The surface this binder covers on HicA, an mRNA interferase from Sphingobacteriaceae, takes in one face of a helix, the neighbouring strands and some adjoining loop. The binder is an antibody Fv. All structures and binding effects described here are computed, and none has been measured.

The target sequence is: MRSFTPKEIIAVLLANGFVLTRSKGSHQIFANAEKGLKTVVPMHHKDLKKGTLHSILKQADIDPDTL

The starting heavy and light chains are: VH: EVQLQQSGAELVRAGSSVKMSCKASGYGDTFAIYNWVKQRPGQGLEWIGYILDELGVTKYNEKFKGKTTLTVDKSSSTAYMQLRSLTSEDSAVYFCARLDFGSNVTGFAYWGQGTTLTVSS VL: DISMTQGTSSLSARLGDRVTISCRASQDIDKALNWYQQKPDGTVSLLIYYTDELHSGVPSRFSGSGSGTDYSLTISTLEQEDIATYFCQQYDIVPRTFGGGTKLEIK

In silico complex, binder last:
């Protein structure tokens, strides 16, 4: 799985029915209320660490292979 | 501070199409969602949809799907809304409004002045 | 779609009054609610986001509250410049939906 920036993963979340519900510092909380899912995206200017990316996708119930 | 300047009033015939613009200027870059909102005379506000400025991801209110097309030109910081197959029901003021990622603000912090569309028979 | 109902379409009050505008959602929106002000000239601006967070530059006489389905906007001391129409907006579920608006008038 390639690296993704916060902007790129936010675009994926938005395409999957997530909306920005709240921000805390540099962290943005996205939710899909219909599916009952939440995930958190750190808003740093660098590529997301692999572990962070996997966690975001898992919490969002998004198959990495669809990217 | 971001400022949104919308294109001027339009008078068009029923059955035609129109494309209006929303140009962003000022600091407050980069990663933003442009929302579009309809207001018919003497009525409330209705959300049309949004476009994400960098990647072109769109989401439409189902009510406006097929009526509207949202695009963005990142090089000019300009968002566009095209309305097709115009009827008198499309006569309204149309606002663009912007949500910026990277801030704590979850509402539309920046609004254009509105574009008045009048559809004649 | 979540429908948003504002308790009155218009409201008259005197300068200096405490004014409260209500907004009810057709289902629990978990505080995902914004308030906007539209001045008589048509200009729209954000007042409050996420139920009670005051947007930068908005006077402290404005406040928001609520949870679940019931929300309100309060102006502690009404001023002439507060003459406007006020809209709530939920953003919990797409499509984002607005209340019908409450037009605030002096007297």
């Amino acid at each position: 799985m390639r690296s993704f920036t916060p902007k790129e993963i936010i675009a994926v979340l938005l395409a999957n029915g997530f909306v920005l519900t709240r921000s805390k510092g540099s962290h943005q909380i996205f939710a899909n209320a219909e599916k009952g899912l939440k995930t958190v995206v750190p808003m740093h200017h660098k590529d997301l660490k692999k572990g962070t990316l996997h966690s975001i996708l898992k919490q969002a119930d998004i198959d990495p292979d669809t990217l | 501070e971001v400022q949104l300047q919308q294109s001027g009033a339009e008078l068009v015939r029923a059955g035609s199409s129109v494309k209006m613009s929303c140009k962003a200027s000022g600091y407050g870059d980069t990663f933003a969602i442009y929302n579009w909102v309809k207001q018919r005379p003497g009525q409330g506000l209705e959300w049309i949809g949004y476009i994400l400025d960098e990647l072109g991801v769109t989401k439409y209110n189902e009510k406006f799907k097929g009526k509207t097309t949202l695009t963005v030109d990142k090089s000019s910081s300009t968002a566009y809304m095209q309305l097709r197959s115009l009827t008198s029901e499309d006569s309204a003021v149309y606002f663009c409004a912007r949500l910026d990622f990277g801030s704590n603000v979850t509402g539309f912090a920046y609004w254009g002045q509105g574009t008045t569309l009048t559809v004649s028979s | 779609d979540i429908s948003m109902t504002q308790g009155t379409s218009s409201l008259s009050a005197r300068l200096g009054d405490r004014v409260t505008i209500s907004c009810r959602a057709s289902q629990d929106i978990d505080k995902a609610l914004n308030w906007y002000q539209q001045k008589p000239d048509g200009t729209v601006s954000l007042l409050i986001y996420y139920t009670d967070e005051l947007h930068s530059g908005v006077p402290s006489r404005f406040s928001g509250s609520g949870s679940g389905t019931d929300y309100s906007l309060t102006i502690s001391t009404l001023e002439q410049e507060d003459i406007a129409t006020y809209f709530c907006q939920q953003y919990d579920i797409v499509p984002r939906t607005f209340g019908g608006g409450t037009k605030l008038e002096i007297k």

Numbering runs sequentially along each chain rather than by an antibody scheme. Binder residues are marked heavy or light, and unmarked residues belong to the target. Each variant is made from, and compared with, the best design so far, called the parent sequence.

In CDR-H2, heavy Leu55 rests on Ala11 of the helix, while heavy Ser103 in CDR-H3 grazes Ser23 and Gln28. What is the expected effect of heavy L55Y + S103R on binding?

It is expected to enhance binding greatly, and both swaps enter the parent sequence. Heavy Tyr55 spans Lys7, Glu8 and Ala11, and heavy Val57 adds Ala11 and Leu14 to its contact with Ala15. Heavy Arg103 stays peripheral. A broad ring covering more of the helix is a plausible explanation, though neither swap is tested alone.

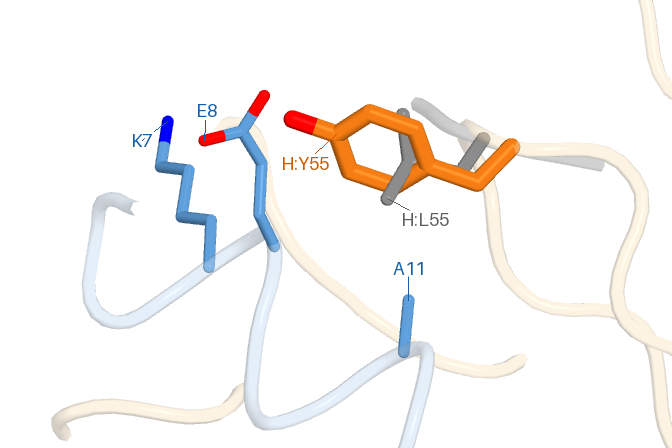
Heavy L55Y beside Lys7, Glu8 and Ala11, with the old side chain gray, the new one orange and the target's residues blue. Throughout, dashed lines are the polar contacts of just the one model drawn; only those that persist from model to model count as bonds in the text.

Heavy Phe31 in CDR-H1 lies against Lys7 and Ile10. In CDR-H3, heavy Phe101 meets Ile10, Leu14, Leu20 and Phe30, and heavy Val105 skims Leu20. True or false: with heavy F31L + F101V + V105T, the binder no longer binds as well as the parent sequence.

False; it is predicted to bind better, and all three swaps are kept. Heavy Leu31 holds the same partners, heavy Val101 touches Ile10 and Gln28, and heavy Thr105 remains marginal. Heavy Asn104 trades packing on Ser23 for a hydrogen bond to the Gly25 backbone. Smaller side chains may let the loops settle more comfortably, but no single swap can take the credit.

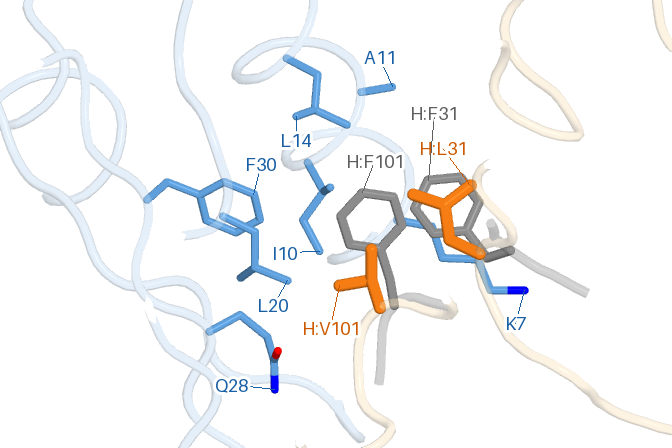
Heavy F101V and F31L with Lys7, Ile10, Ala11, Leu14, Leu20, Gln28 and Phe30.

Heavy Asn104 now hydrogen-bonds to the backbone of Gly25, in a target loop. Does heavy N104V undermine what the parent sequence does well?

Yes, the prediction is that it does. Heavy Val104 only brushes Ser23, and heavy Val101 leaves Gln28, although the backbones of heavy Gly102 and Arg103 gain hydrogen bonds to that glutamine. Valine has no polar side-chain group and restricts the backbone more than asparagine, and either could matter here.

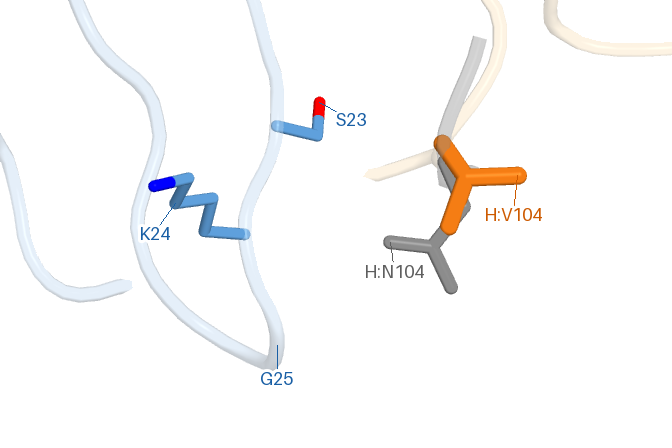
Heavy N104V near Ser23, Lys24 and Gly25.

Light Asp92 in CDR-L3 makes only glancing contact with Val19 and Ala33. How does light D92F affect recognition of the target?

Predicted recognition improves, and the swap joins the parent sequence. Light Phe92 packs against Ala33, which light Ile93 also touches. These small nonpolar target residues offer a carboxylate no charged partner, so a hydrophobic ring probably suits them better.

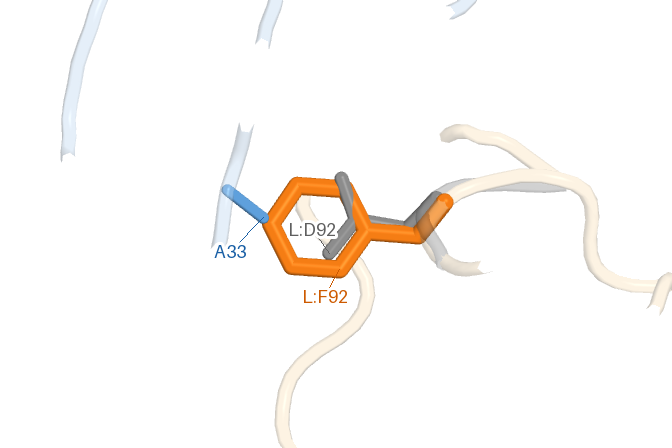
Light D92F beside Ala33.

In the updated parent sequence, heavy Val101 sits against Ile10, Leu20 and Gln28, between helix and strands. If the binder carried heavy V101L, would binding get stronger?

No, it is predicted to weaken instead. Heavy Leu101 retains only Leu20. The heavy Thr30 backbone loses a hydrogen bond to Lys7, while the heavy Arg103 backbone gains one to Ser23. Since the larger phenylalanine could reach Ile10, leucine's difficulty is probably shape rather than size alone.

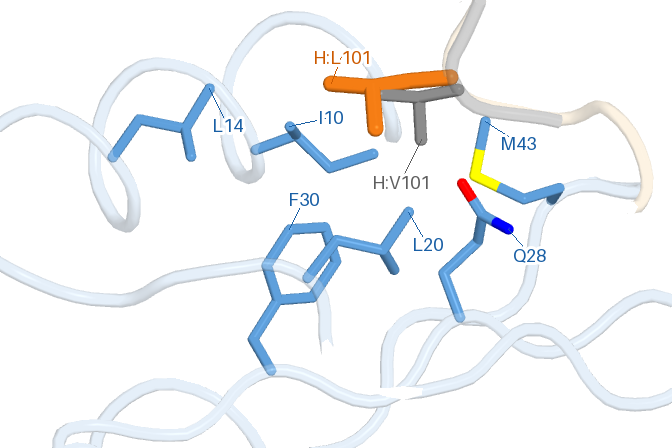
Heavy V101L among Ile10, Leu14, Leu20, Gln28, Phe30 and Met43.

Heavy Asn104 by now only skirts Ser23 and Gly25, whereas heavy Thr106 lies along the strand at Leu20, Thr21 and Arg22. In brief, what should heavy N104R + T106P do to binding?

The pair is expected to diminish it. Heavy Pro106 no longer reaches Arg22, and packing between heavy Val57 and Leu14, and between heavy Val101 and Leu20, disappears along with the heavy Thr30 hydrogen bond. New hydrogen bonds, from the heavy Arg104 backbone to Ser23 and from light Tyr50 to Arg22, do not compensate. Proline's rigidity may reshape CDR-H3, though its share is not isolated.

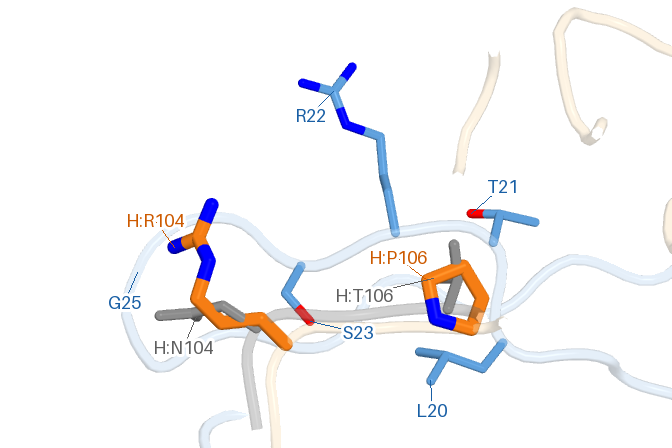
Heavy T106P and N104R with Leu20, Thr21, Arg22, Ser23 and Gly25.

Light Asp30 in CDR-L1 just reaches Lys38. True or false: light D30G leaves the binder binding less well than the parent sequence.

False; modelled binding is about as good, and the parent sequence stays. Light Gly30 has no lasting target contact, and heavy Val101 slips off Leu20. Opposite charges that hardly meet at the rim probably contribute little.

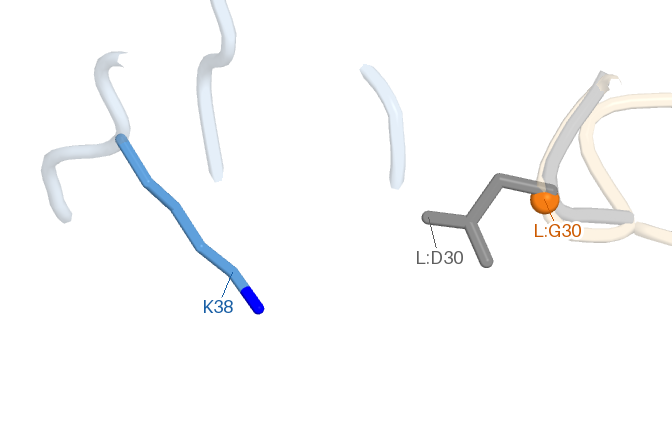
Light D30G near Lys38.

Heavy Gly102 passes close to Gln28 and Met43, and heavy Thr106 covers Leu20 through Arg22. Does heavy G102Y + T106P undermine the parent sequence's hold on the target?

Yes, it weakens the predicted hold. Heavy Tyr102 packs on Lys7, Met43 and His45 and hydrogen-bonds to the backbones of Lys7 and His44. However, heavy Pro106 again misses Arg22, the heavy Thr30 bond goes, and heavy Val57 and Val101 lose Ala11 and Leu20 respectively. Proline is common to both setbacks involving heavy position 106, which makes it a suspect.

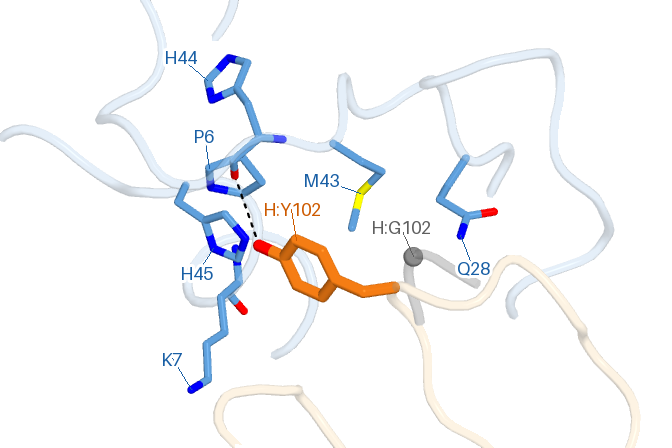
Heavy G102Y with Pro6, Lys7, Gln28, Met43, His44 and His45.

Heavy Asp53 in CDR-H2 has no steady target partner, heavy Gly102 grazes Gln28 and Met43, and heavy Asn104 grazes Ser23 and Gly25. What happens to recognition with heavy D53N + G102Y + N104R?

Computed recognition looks essentially the same, so nothing is carried forward. Heavy Asn53 stays clear of the target and heavy Arg104 skims Ser23. Heavy Tyr102 contacts Lys7, Met43, His44 and His45, hydrogen-bonding to the His44 backbone, while heavy Val101 exchanges its packing on Leu20 and Gln28 for a backbone hydrogen bond to Gln28. Gains and losses may cancel. Tyrosine and arginine are tolerated in this combination, adding to the suspicion of proline.

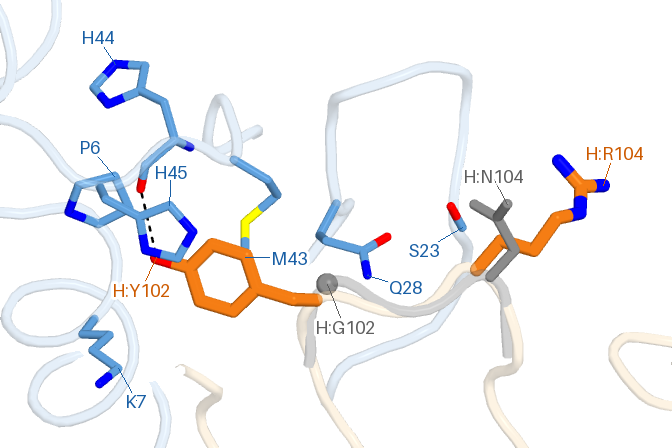
Heavy G102Y and N104R with Pro6, Lys7, Ser23, Gln28, Met43, His44 and His45.

Heavy Leu31 nestles against Lys7 and Ile10 on the helix. Would heavy L31P make binding stronger?

No, predicted binding weakens sharply. Heavy Pro31 touches Lys7 and Met43 but not Ile10, and the adjacent heavy Thr30 loses its bond to Lys7. Proline probably both falls short of that hydrophobic partner and distorts CDR-H1.

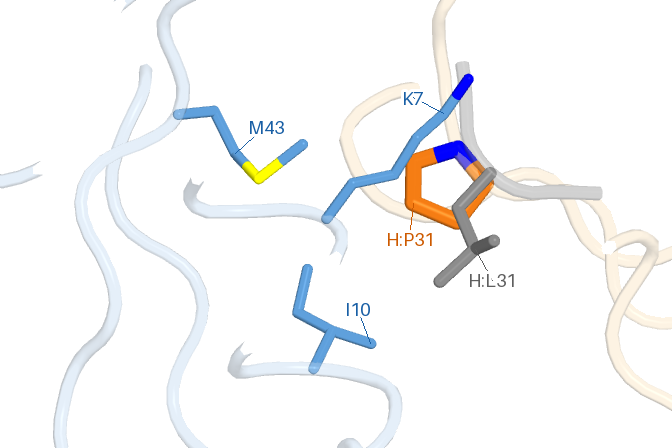
Heavy L31P beside Lys7, Ile10 and Met43.

Heavy Leu31 contacts Lys7 and Ile10, heavy Leu52 contacts Ala11 and Leu14, and light Phe92 rests on Ala33. What effect is expected from heavy L31Q + heavy L52F + light F92A?

Binding is expected to diminish greatly. Heavy Gln31 keeps only Lys7, and light Ala92 scarcely reaches Val19 and Ala33, while heavy Phe52 adds Ile10 to its partners. The heavy Thr30 bond and the heavy Val101 contact with Leu20 also vanish. Thinning two hydrophobic contacts is a likely cause, but the phenylalanine cannot be judged separately.

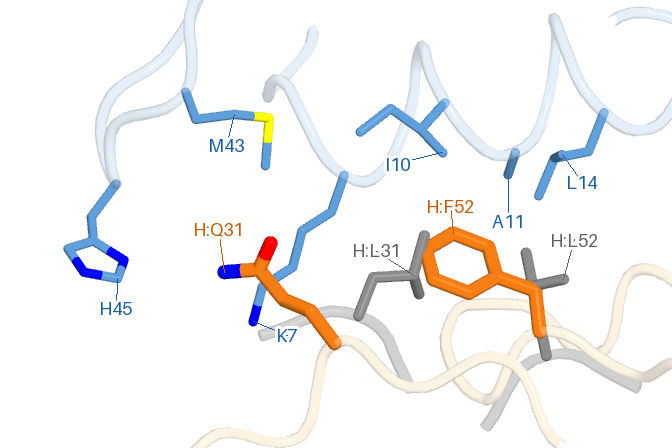
Heavy L52F and L31Q with Lys7, Ile10, Ala11, Leu14, Met43 and His45.

Along the strand, heavy Thr106 covers Leu20 through Arg22, light Tyr50 in CDR-L2 leans on Arg22, and light Tyr91 packs on Thr21 and hydrogen-bonds to its backbone. True or false: heavy T106L + light Y50D + light Y91I binds less well than the parent sequence.

True, and by a wide predicted margin. Heavy Leu106 extends to Ser23, but light Asp50 and Ile91 barely meet the strand, and light Ile93 leaves Ala33. Isoleucine cannot supply the tyrosine's hydrogen bond, and aspartate forms no salt bridge with Arg22 despite its charge. Losing both rings probably loosens this side of the interface, though the three swaps are not separated.

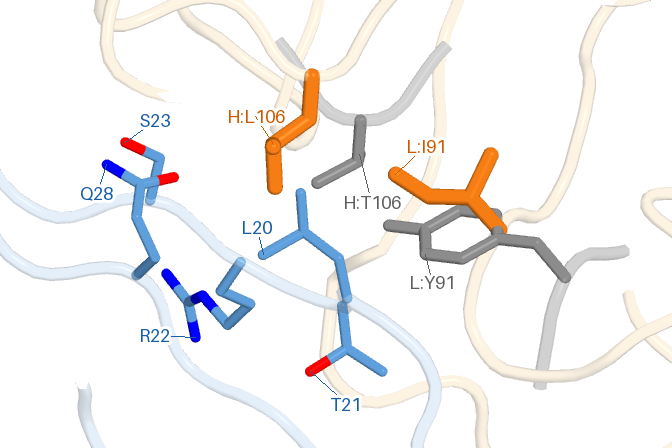
Heavy T106L and light Y91I with Leu20, Thr21, Arg22, Ser23 and Gln28.

Heavy Leu31 packs against Lys7 and Ile10, and heavy Tyr50 in CDR-H2 just brushes Leu14. Does heavy L31Y + Y50I undermine what the parent sequence achieves?

Yes, severely, according to the prediction. Yet heavy Tyr31 adds Pro6 and Met43, heavy Ile50 and Ile33 pack on Leu14, and heavy Asp53 forms a salt bridge with Lys7. The contacts do not explain this result, and either swap could be responsible.

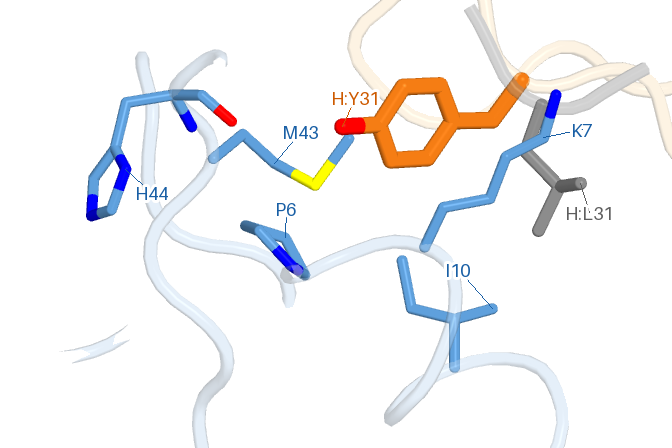
Heavy L31Y with Pro6, Lys7, Ile10, Met43 and His44.

Heavy Tyr50 grazes Leu14, and heavy Thr105 grazes Leu20 and Ser23. How well is the target recognised after heavy Y50F + T105E?

Predicted recognition is essentially unchanged, and the parent sequence stands. Heavy Phe50 packs on Leu14, while heavy Glu105 has no steady contact. Heavy Lys59 picks up Ala15 and light Ile93 picks up Glu34. Both replaced residues are marginal contacts, which may explain the tolerance.

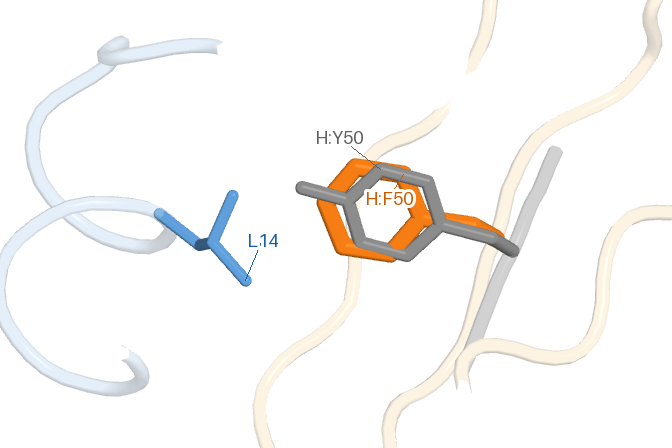
Heavy Y50F beside Leu14.

Heavy Gly102, with no side chain, lies just within reach of Gln28 and Met43. If the binder carried heavy G102L, would it bind more strongly?

No, modelled binding weakens. Heavy Leu102 packs on Lys7 and Met43, and new hydrogen bonds form to Gln28, but heavy Val101 loses its packing on Leu20 and Gln28, and heavy Thr30 its bond to Lys7. As with tyrosine, bulk here seems to win new contacts at the expense of existing ones.

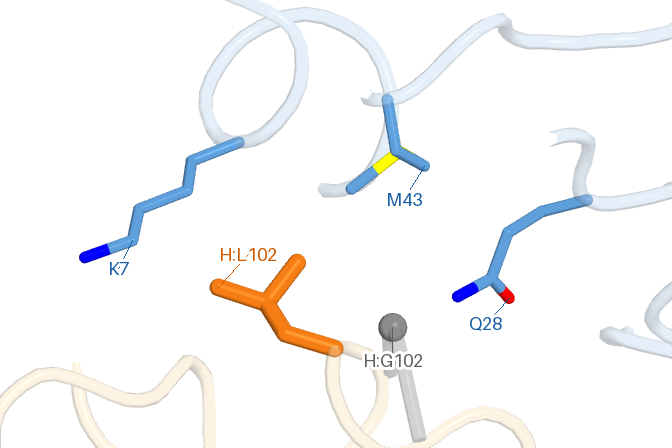
Heavy G102L near Lys7, Gln28 and Met43.

The best design overall carries heavy F31L + L55Y + F101V + S103R + V105T and light D92F. It is predicted to bind far better than the starting design, with a confidently modelled interface.

Its sequence is: VH: EVQLQQSGAELVRAGSSVKMSCKASGYGDTLAIYNWVKQRPGQGLEWIGYILDEYGVTKYNEKFKGKTTLTVDKSSSTAYMQLRSLTSEDSAVYFCARLDVGRNTTGFAYWGQGTTLTVSS VL: DISMTQGTSSLSARLGDRVTISCRASQDIDKALNWYQQKPDGTVSLLIYYTDELHSGVPSRFSGSGSGTDYSLTISTLEQEDIATYFCQQYFIVPRTFGGGTKLEIK

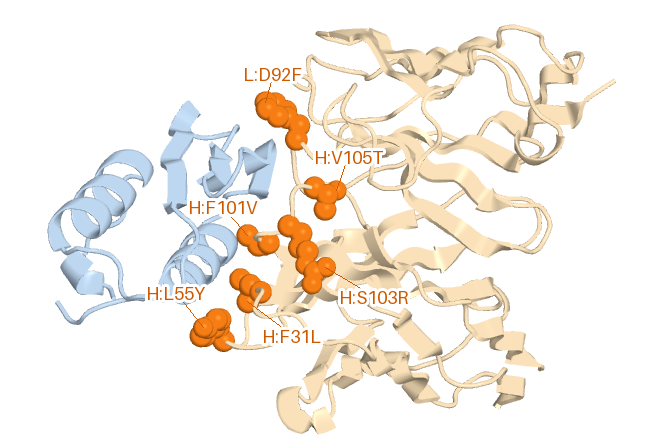
The whole final complex, with the target pale blue, the binder pale orange and the side chains that differ from the start as orange spheres.

The predictions favor nonpolar cover for the helix: leucine at heavy 31 against Lys7 and Ile10, and heavy Leu52, Tyr55 and Val57 over Ala11 and its neighbours. Compact heavy Val101 links Ile10 with Leu20 and Gln28. On the strand they favor keeping heavy Thr106 and light Tyr50 and Tyr91, with a hydrophobic ring at light 92 beside light Ile93 on Ala33. Polar contacts complete the modelled interface: heavy Asp29 pairs with Lys7 and hydrogen-bonds to His45, the heavy Thr30 backbone bonds to Lys7, and light Glu53 pairs with Arg22.

The predictions argue against the single swaps to proline at heavy 31, leucine at heavy 101 or 102, and valine at heavy 104. Evidence against glutamine or tyrosine at heavy 31, proline at heavy 106 and replacing the light-chain tyrosines comes only from combined swaps. Light 30 and heavy 105 appear more forgiving. Overall, they favor well-fitted side chains that preserve the hold on both helix and strand, since extra contacts alone often bring no predicted gain.